The target is a DinB-like domain-containing protein from Brevibacillus.

Target sequence: MVKRLIEDYANGSEKLRRSIHGLTTEEMSFKPGPEKWSIHEIIVHICDAEIVGVQRMKKVLAEDRPLLTGYDQDAWARSLGYSQQNAERALQLFQLLREEMASVLQRVKDEEWGREGIHTEAGPLSLLQLLERYVNHVHDHLAQIERVKAAYAAR

Starting minibinder sequence: MTEEMERVVALAKAGDLEEAVLEMFRALKEGREELVPVAMKIFAEHPNLRELSHAIAEEQGPQGGPDLEEAVRTAARRVLARRKRAAS

Co-folded model of the target and the binder:
């Protein structure tokens, strides 16, 4: 159960690489609407979200009921110039972050999976709930990438 | 207990769960870490508020988002719908 969830988590980078394999720079940069992210921006976002997620999970393991702050992901995409960042480098960092965090999660004791932090926009979240959210986060963005591909094909 | 947390408890006791959770999240979002032990206690003592917080987590991604108030309303509708099905 938990072992499979950790495996799904660790496999996220391979799923993302398969999803974008063979896409041209033109398709990667295509924005399906004025307020919508390109696939390039989605990849950079996923890496930044993972940086935040690794910090959150580590805090829950190491600290007593830590505060887990939300952030404005659209403001980050604008202010950090996502469209100008190197998406391949972001994906490499994402892969390493998940590999490192998966190694940490393999050592988590059964009683520690119930440890909680409090999220400023969701309330109490256990370590298990955080892991489930980060697995689902990649799955949701894989679906988003497929929608952007479909929009590009129909342009 | 702070005025914000007293207000949250009063709202939760009155059954104004959406406003209670929004007031709680506004206080926590201001970065008031000293509130965390009281906030956790309030969630533990008010199961209906905790149920709503879990439903909110199901509506949002792991980063939170700009649509918190809409996520709260959607989650509240879902919790109410689940209770109606369980009661029938």
């Amino acid at each position: 159960m938990v072992k499979r969830l950790i495996e799904d988590y660790a496999n996220g980078s391979e799923k993302l690489r398969r999803s974008i394999h063979g896409l041209t720079t033109e398709e990667m940069s295509f924005k399906p609407g004025p307020e919508k992210w390109s696939i390039h921006e989605i990849i950079v976002h996923i890496c930044d979200a993972e940086i935040v997620g690794v910090q959150r999970m580590k805090k829950v393991l190491a600290e007593d009921r830590p505060l887990l702050t939300g952030y404005d992901q659209d403001a980050w995409a604008r202010s950090l110039g996502y469209s100008q960042q190197n998406a391949e480098r972001a994906l490499q960092l994402f892969q390493l972050l998940r590999e490192e965090m998966a190694s940490v999660l393999q050592r988590v004791k059964d009683e520690e999976w119930g440890r909680e932090g409090i999220h400023t926009e969701a309330g109490p979240l256990s370590l298990l709930q955080l892991l489930e959210r980060y697995v689902n986060h990649v799955h949701d963005h894989l679906a988003q990438i497929e929608r952007v591909k479909a929009a590009y094909a129909a342009r | 207990m702070t005025e914000e947390m007293e207000r949250v408890v009063a709202l939760a006791k009155a059954g104004d769960l959406e406003e209670a959770v929004l007031e709680m999240f506004r206080a926590l979002k201001e970065g008031r870490e000293e509130l965390v032990p009281v906030a956790m206690k309030i969630f533990a003592e008010h199961p209906n508020l905790r149920e709503l917080s879990h439903a909110i987590a199901e509506e949002q991604g792991p980063q939170g988002g700009p649509d918190l108030e809409e996520a709260v309303r959607t989650a509240a509708r879902r919790v109410l719908a689940r209770r109606k099905r369980a009661a029938s």

However plausible they seem, the structures and binding effects described here are computed predictions, not measurements.

## Mutant 1: F25K

What happens when lysine replaces the binder's Phe25, a helix 2 residue lying against target residues Thr120, Glu121, Ala122 and Gly123?

Computed binding goes down sharply, and the starting design remains the baseline. The mutant cannot be placed on the target with confidence. A flexible, charged chain is probably a poor substitute for a ring that covers this stretch.

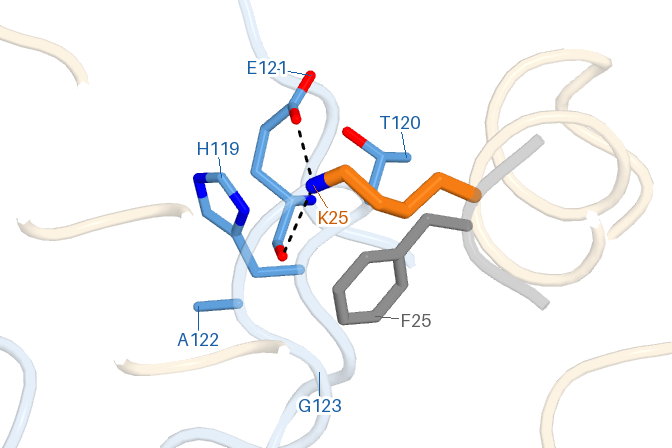
F25K, with the old side chain in gray, the new one in orange and target residues His119 to Gly123 in blue. Throughout, dashed lines are the polar contacts of just the one model drawn; the discussion ignores those that don't recur across predictions.

## Mutant 2: L80R

The binder's Leu80, in helix 5, makes no consistent contact with the target. Does an arginine there matter?

The edit is predicted to improve binding, and L80R joins the baseline. Arg80 has no lasting target partner either, so the contacts do not explain the gain.

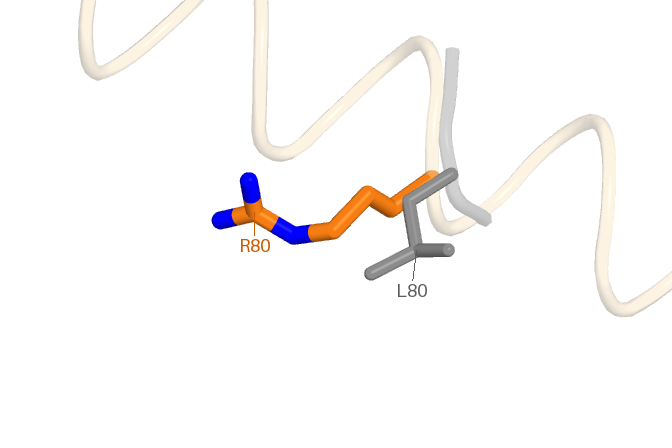
L80R, with no target residue near enough to be drawn.

## Mutant 3: R50T

In binder helix 4, Arg50 forms a salt bridge with the target's Glu116 and rests on its Pro124. How does the shorter, neutral threonine fare?

Computed binding is essentially unchanged, and the baseline keeps Arg50. Thr50 still touches Pro124 but has no salt bridge. The binder's Met40 also leaves Pro124, while its Gln63 gains a contact with target Trp37 and a hydrogen bond to target Asp74. The bridge may be dispensable, or these gains may offset its loss.

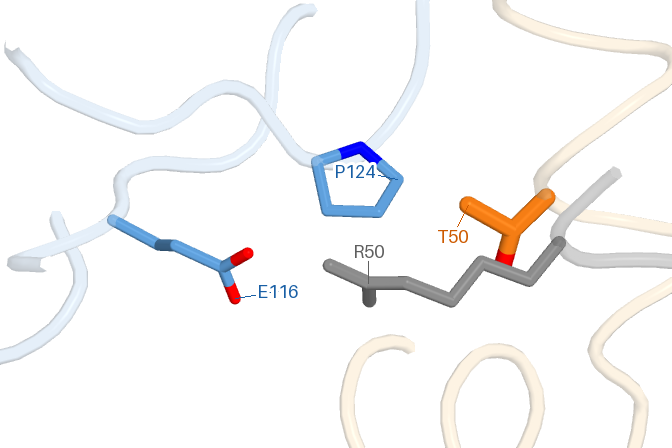
R50T beside target residues Glu116 and Pro124.

## Mutant 4: L28M

Leu28, in binder helix 2, nestles against the target's Leu67, Ile118 and Thr120. What does methionine, another hydrophobic residue, do in its place?

It is expected to hurt binding, so Leu28 stays. Met28 reaches Ile118 and Thr120 but loses Leu67, suggesting that branched leucine fills this nonpolar patch better than an unbranched chain.

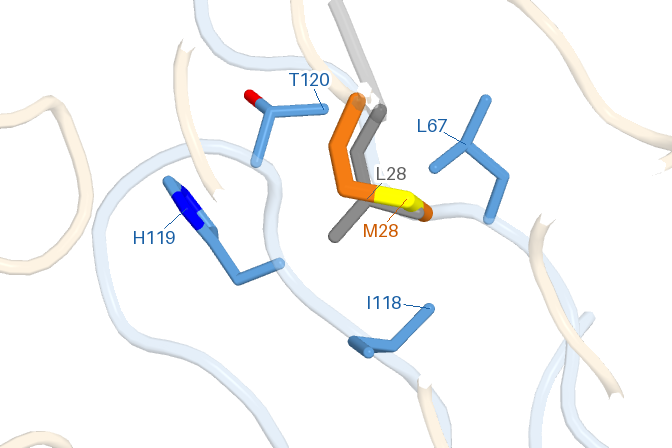
L28M with target residues Leu67, Ile118, His119 and Thr120.

## Mutant 5: F25K with Arg80

With Arg80 now in the binder, what comes of putting lysine in place of Phe25, the ring over target residues Thr120 to Gly123?

The mutant is far inferior by the score and is set aside. Lys25 forms a salt bridge with target Glu121, but the ring's packing is gone. The binder's Lys29 also stops packing against Glu121, while its Gln63 picks up target Trp37. A new charge pair apparently cannot repay the lost surface contact.

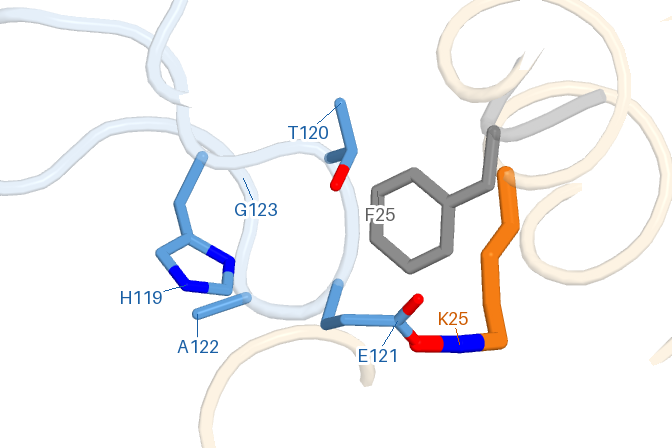
F25K next to the target stretch from His119 to Gly123.

## Mutant 6: F25H

Histidine offers a smaller, more polar ring. Can it stand in for the binder's Phe25 against target residues Thr120 to Gly123?

The edit is predicted to impair binding severely and is not kept. His25 hydrogen-bonds to the target's Thr120 backbone and touches Glu121, but misses Ala122 and Gly123. Binder Lys29 loses both its packing and its salt bridge with Glu121. The site seems to need a broad nonpolar face, which histidine lacks.

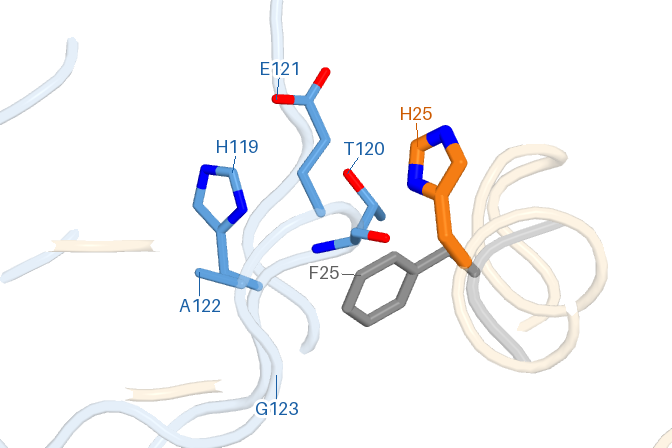
F25H with target residues His119 to Gly123.

## Mutant 7: F25V

Valine is nonpolar and compact. How does it compare with the binder's Phe25, which spans target residues Thr120 to Gly123?

Computed binding falls steeply, so the baseline retains Phe25. No reliable bound arrangement emerges. Taken with lysine and histidine, valine suggests that this position needs size and flatness as well as hydrophobicity.

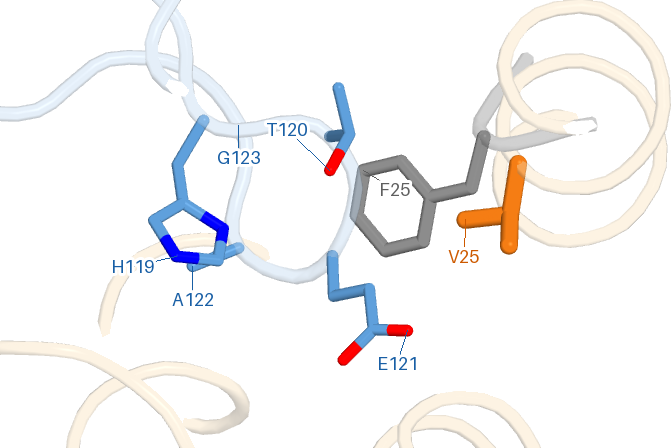
F25V laid onto the earlier design's pose, with target residues His119 to Gly123.

## Mutant 8: S53V

Ser53, in binder helix 4, only grazes the target's Ala122, Gly123 and Pro124. What if it becomes the bulkier, nonpolar valine?

This is predicted to diminish binding greatly, and Ser53 stays. The mutant's position on the target is too uncertain to assign contacts. One possibility is that the helix passes so close to the target here that a branched side chain has no room.

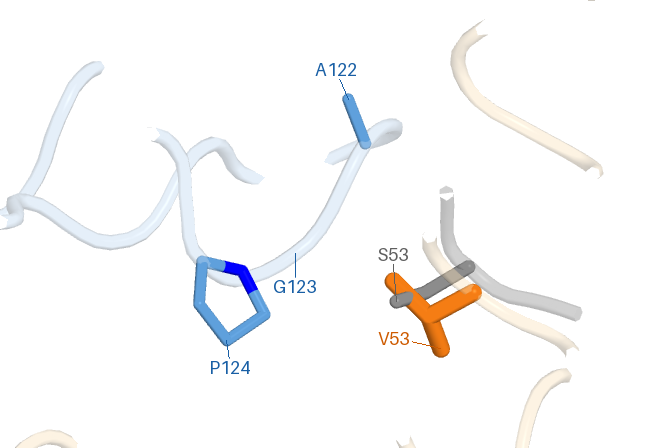
S53V near target residues Ala122, Gly123 and Pro124.

## Mutant 9: F43M

From binder helix 3, Phe43 presses on the target's Ile118, Gly123 and Pro124. What is the effect of methionine here?

The edit is expected to hurt binding badly and is dropped. The prediction settles on no dependable complex. A rigid ring probably fits across these residues in a way that slender, flexible methionine cannot.

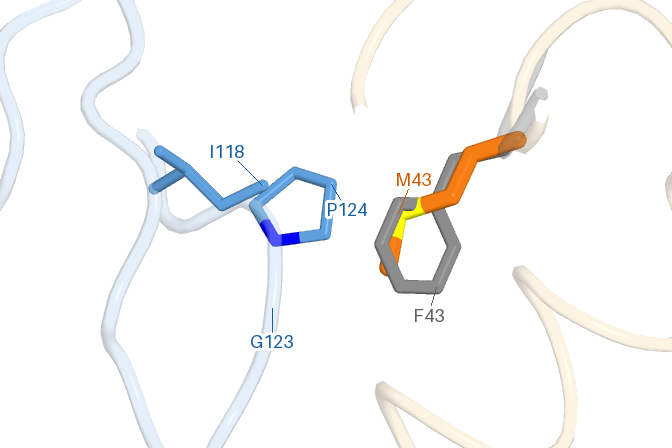
F43M with target residues Ile118, Gly123 and Pro124.

## Mutant 10: V36P

The binder's Val36, in helix 3, meets target residues Arg65, Leu67 and Ile118. How does the design respond to proline?

By the score, this mutant is far inferior, and the baseline keeps Val36. Its contacts cannot be modelled with confidence. Proline restricts the backbone and lacks an amide hydrogen, so it may distort the helix that also carries the binder's Met40 and Phe43.

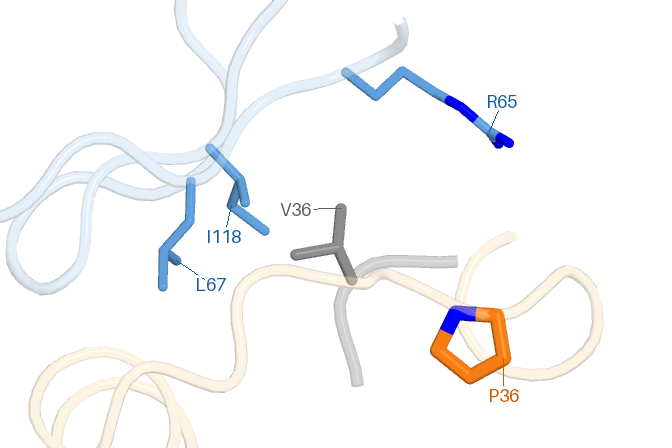
V36P laid onto the earlier design's pose, with target residues Arg65, Leu67 and Ile118.

## Mutant 11: M40F

Met40, in binder helix 3, lies across the target's Arg65, Glu116, Gly117, Ile118 and Pro124. What does phenylalanine do there?

It is predicted to boost binding, and M40F joins L80R in the baseline. Phe40 touches the same target residues, so the gain likely comes from a better fit. Gly117 has no side chain, which may leave a shallow spot on the target strand that suits a flat ring.

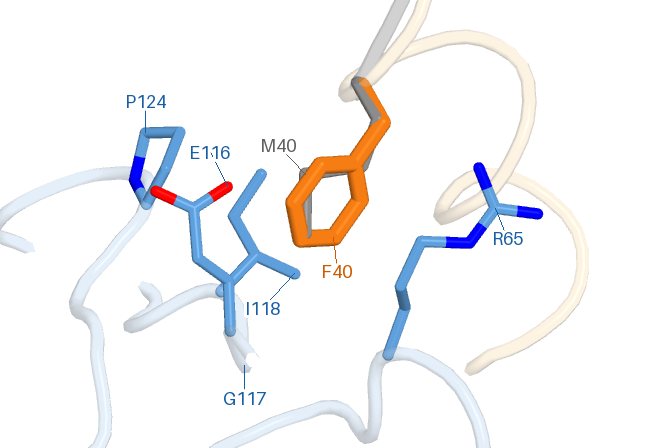
M40F among target residues Arg65, Glu116, Gly117, Ile118 and Pro124.

## Mutant 12: A75G

Ala75, in binder helix 5, has no regular partner on the target. What follows from trimming it to glycine?

Computed binding goes up, and A75G is carried forward. Gly75 has no regular partner either, but the interface shifts. Binder His54 gains a hydrogen bond to the backbone of target Pro124, and binder Ala57 trades a backbone hydrogen bond with target Arg133 for contact with target Ala122. Packing is lost between binder Phe25 and target Gly123, and between binder Lys29 and target Glu121. Removing a methyl group may let the helices settle differently.

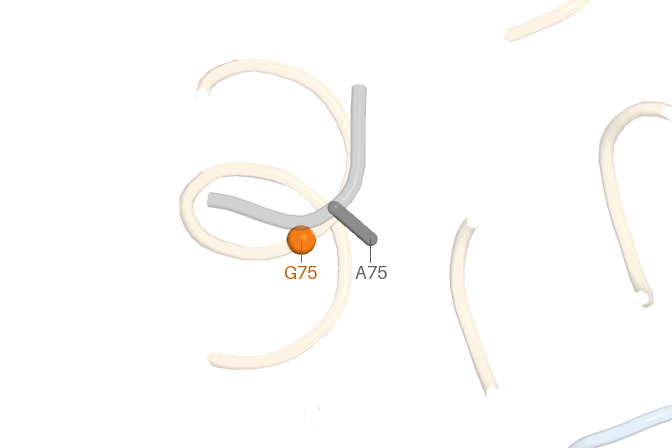
A75G, with the old binder laid onto the new pose and no target residue close enough to show.

## Mutant 13: Q63E

In the baseline, the binder's loop residue Gln63 leans on target Gln73. Does glutamate, similar in shape but negatively charged, make a difference?

The edit is predicted to impair binding, so Gln63 stays. Glu63 touches target Gln144 instead, while the binder's Phe25 and Lys29 regain their packing on target Gly123 and Glu121. The charge may draw the loop into a less favorable position without earning a salt bridge.

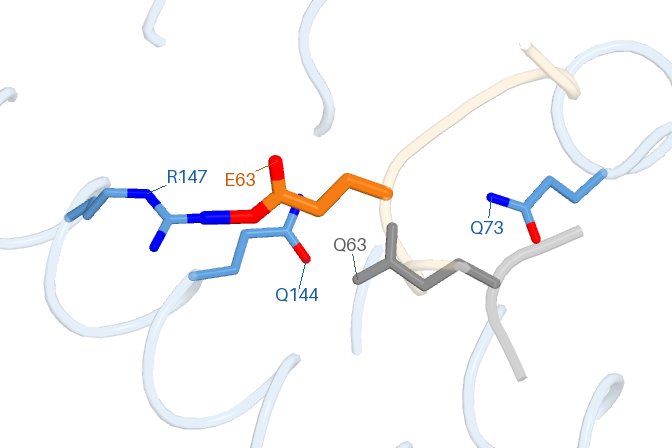
Q63E, with the old binder laid onto the new pose and target residues Gln73, Gln144 and Arg147.

## Mutant 14: H54I

His54, in binder helix 4, hydrogen-bonds to the backbone of target Pro124. How does hydrophobic isoleucine perform there?

The mutant is inferior by the score and is not adopted. Ile54 makes no persistent target contact, and binder Gln63 leaves target Gln73. The binder's Phe25, Lys29 and Pro62 gain packing on the target's Gly123, Glu121 and Arg133, respectively. That seems too little to replace a hydrogen bond that isoleucine's side chain cannot make.

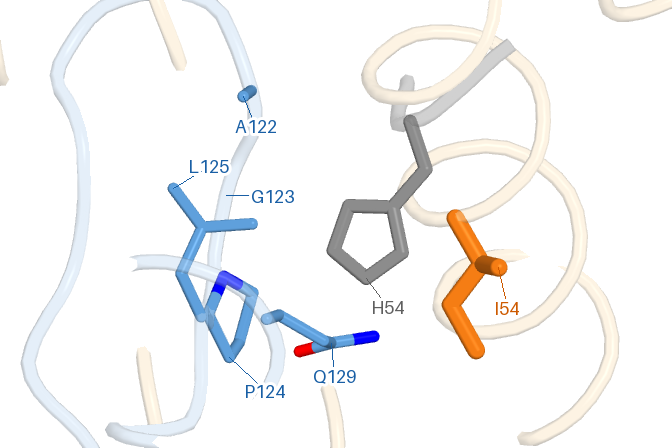
H54I with target residues Ala122 to Leu125 and Gln129.

## Mutant 15: F40E

The binder's Phe40 covers target residues Arg65, Glu116, Gly117, Ile118 and Pro124. What happens with glutamate on this partly charged surface?

Computed binding goes down a long way, and Phe40 is retained. Glu40 forms a salt bridge with Arg65 but packs only against that residue and Ile118. Binder Phe43 loses target Ile118, and binder Gln63 loses target Gln73, though the binder's Phe25 and Lys29 gain some packing. Nonpolar coverage, from methionine or better from phenylalanine, appears to matter more than the charge pair, and target Glu116 may repel the new acid.

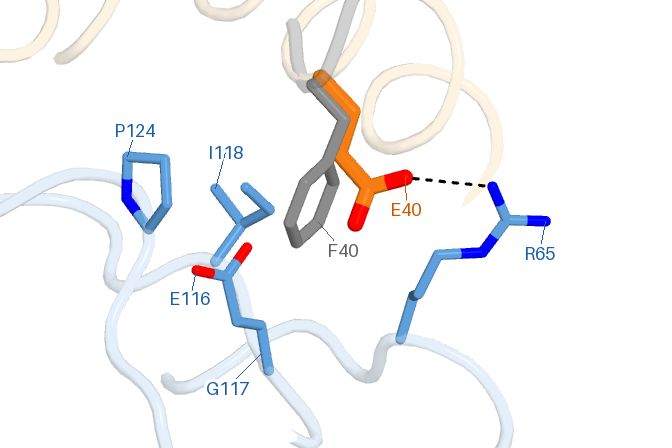
F40E with target residues Arg65, Glu116, Gly117, Ile118 and Pro124.

## Mutant 16: E33K

Glu33, in binder helix 3, just brushes the target's Leu67. What does reversing its charge with lysine do?

The edit is expected to hurt binding, and the baseline stands. Lys33 holds no stable target contact. The binder's His54 loses its hydrogen bond to target Pro124, while its Phe25, Lys29 and Ala57 recover the contacts given up with A75G. The cause is unclear, although a positive charge may be unwelcome near the target loop bearing Arg65.

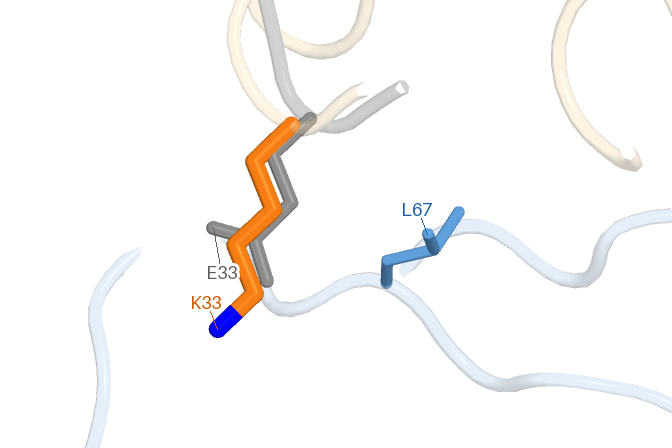
E33K beside target residue Leu67.

## What the predictions favor

The best design is mutant 12, which carries M40F, A75G and L80R. It is far superior to the start by the score, and its interface is predicted with confidence.

Final sequence: MTEEMERVVALAKAGDLEEAVLEMFRALKEGREELVPVAFKIFAEHPNLRELSHAIAEEQGPQGGPDLEEAVRTGARRVRARRKRAAS

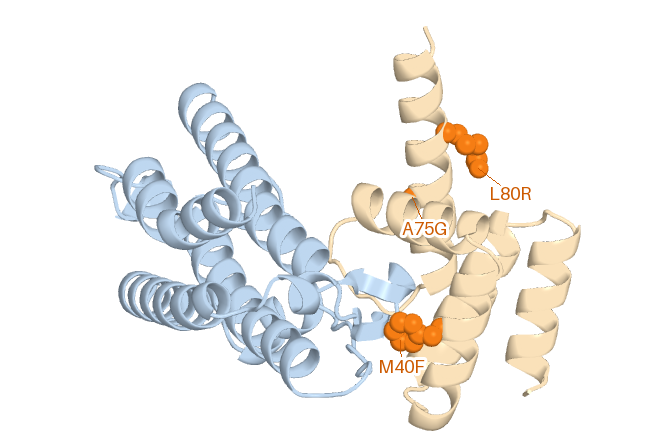
The final complex, with the target in pale blue, the binder in pale orange and the edits M40F, A75G and L80R as orange spheres.

The predictions favor a binder that covers the target's Glu116 to Pro124 stretch, and neighboring Leu67, with well-fitted nonpolar side chains. On the binder, that means phenylalanine at 25, 40 and 43, leucine at 28 and valine at 36. Around this core they prefer a small serine at 53, a hydrogen-bonding histidine at 54, neutral glutamine at 63 and glutamate over lysine at 33. Position 50 tolerates threonine, while Gly75 and Arg80 appear to help indirectly.

The edits to avoid, by these predictions, are those that shrink the binder's aromatic residues, put proline at 36, add bulk at 53, or trade nonpolar coverage at 25 or 40 for a salt bridge.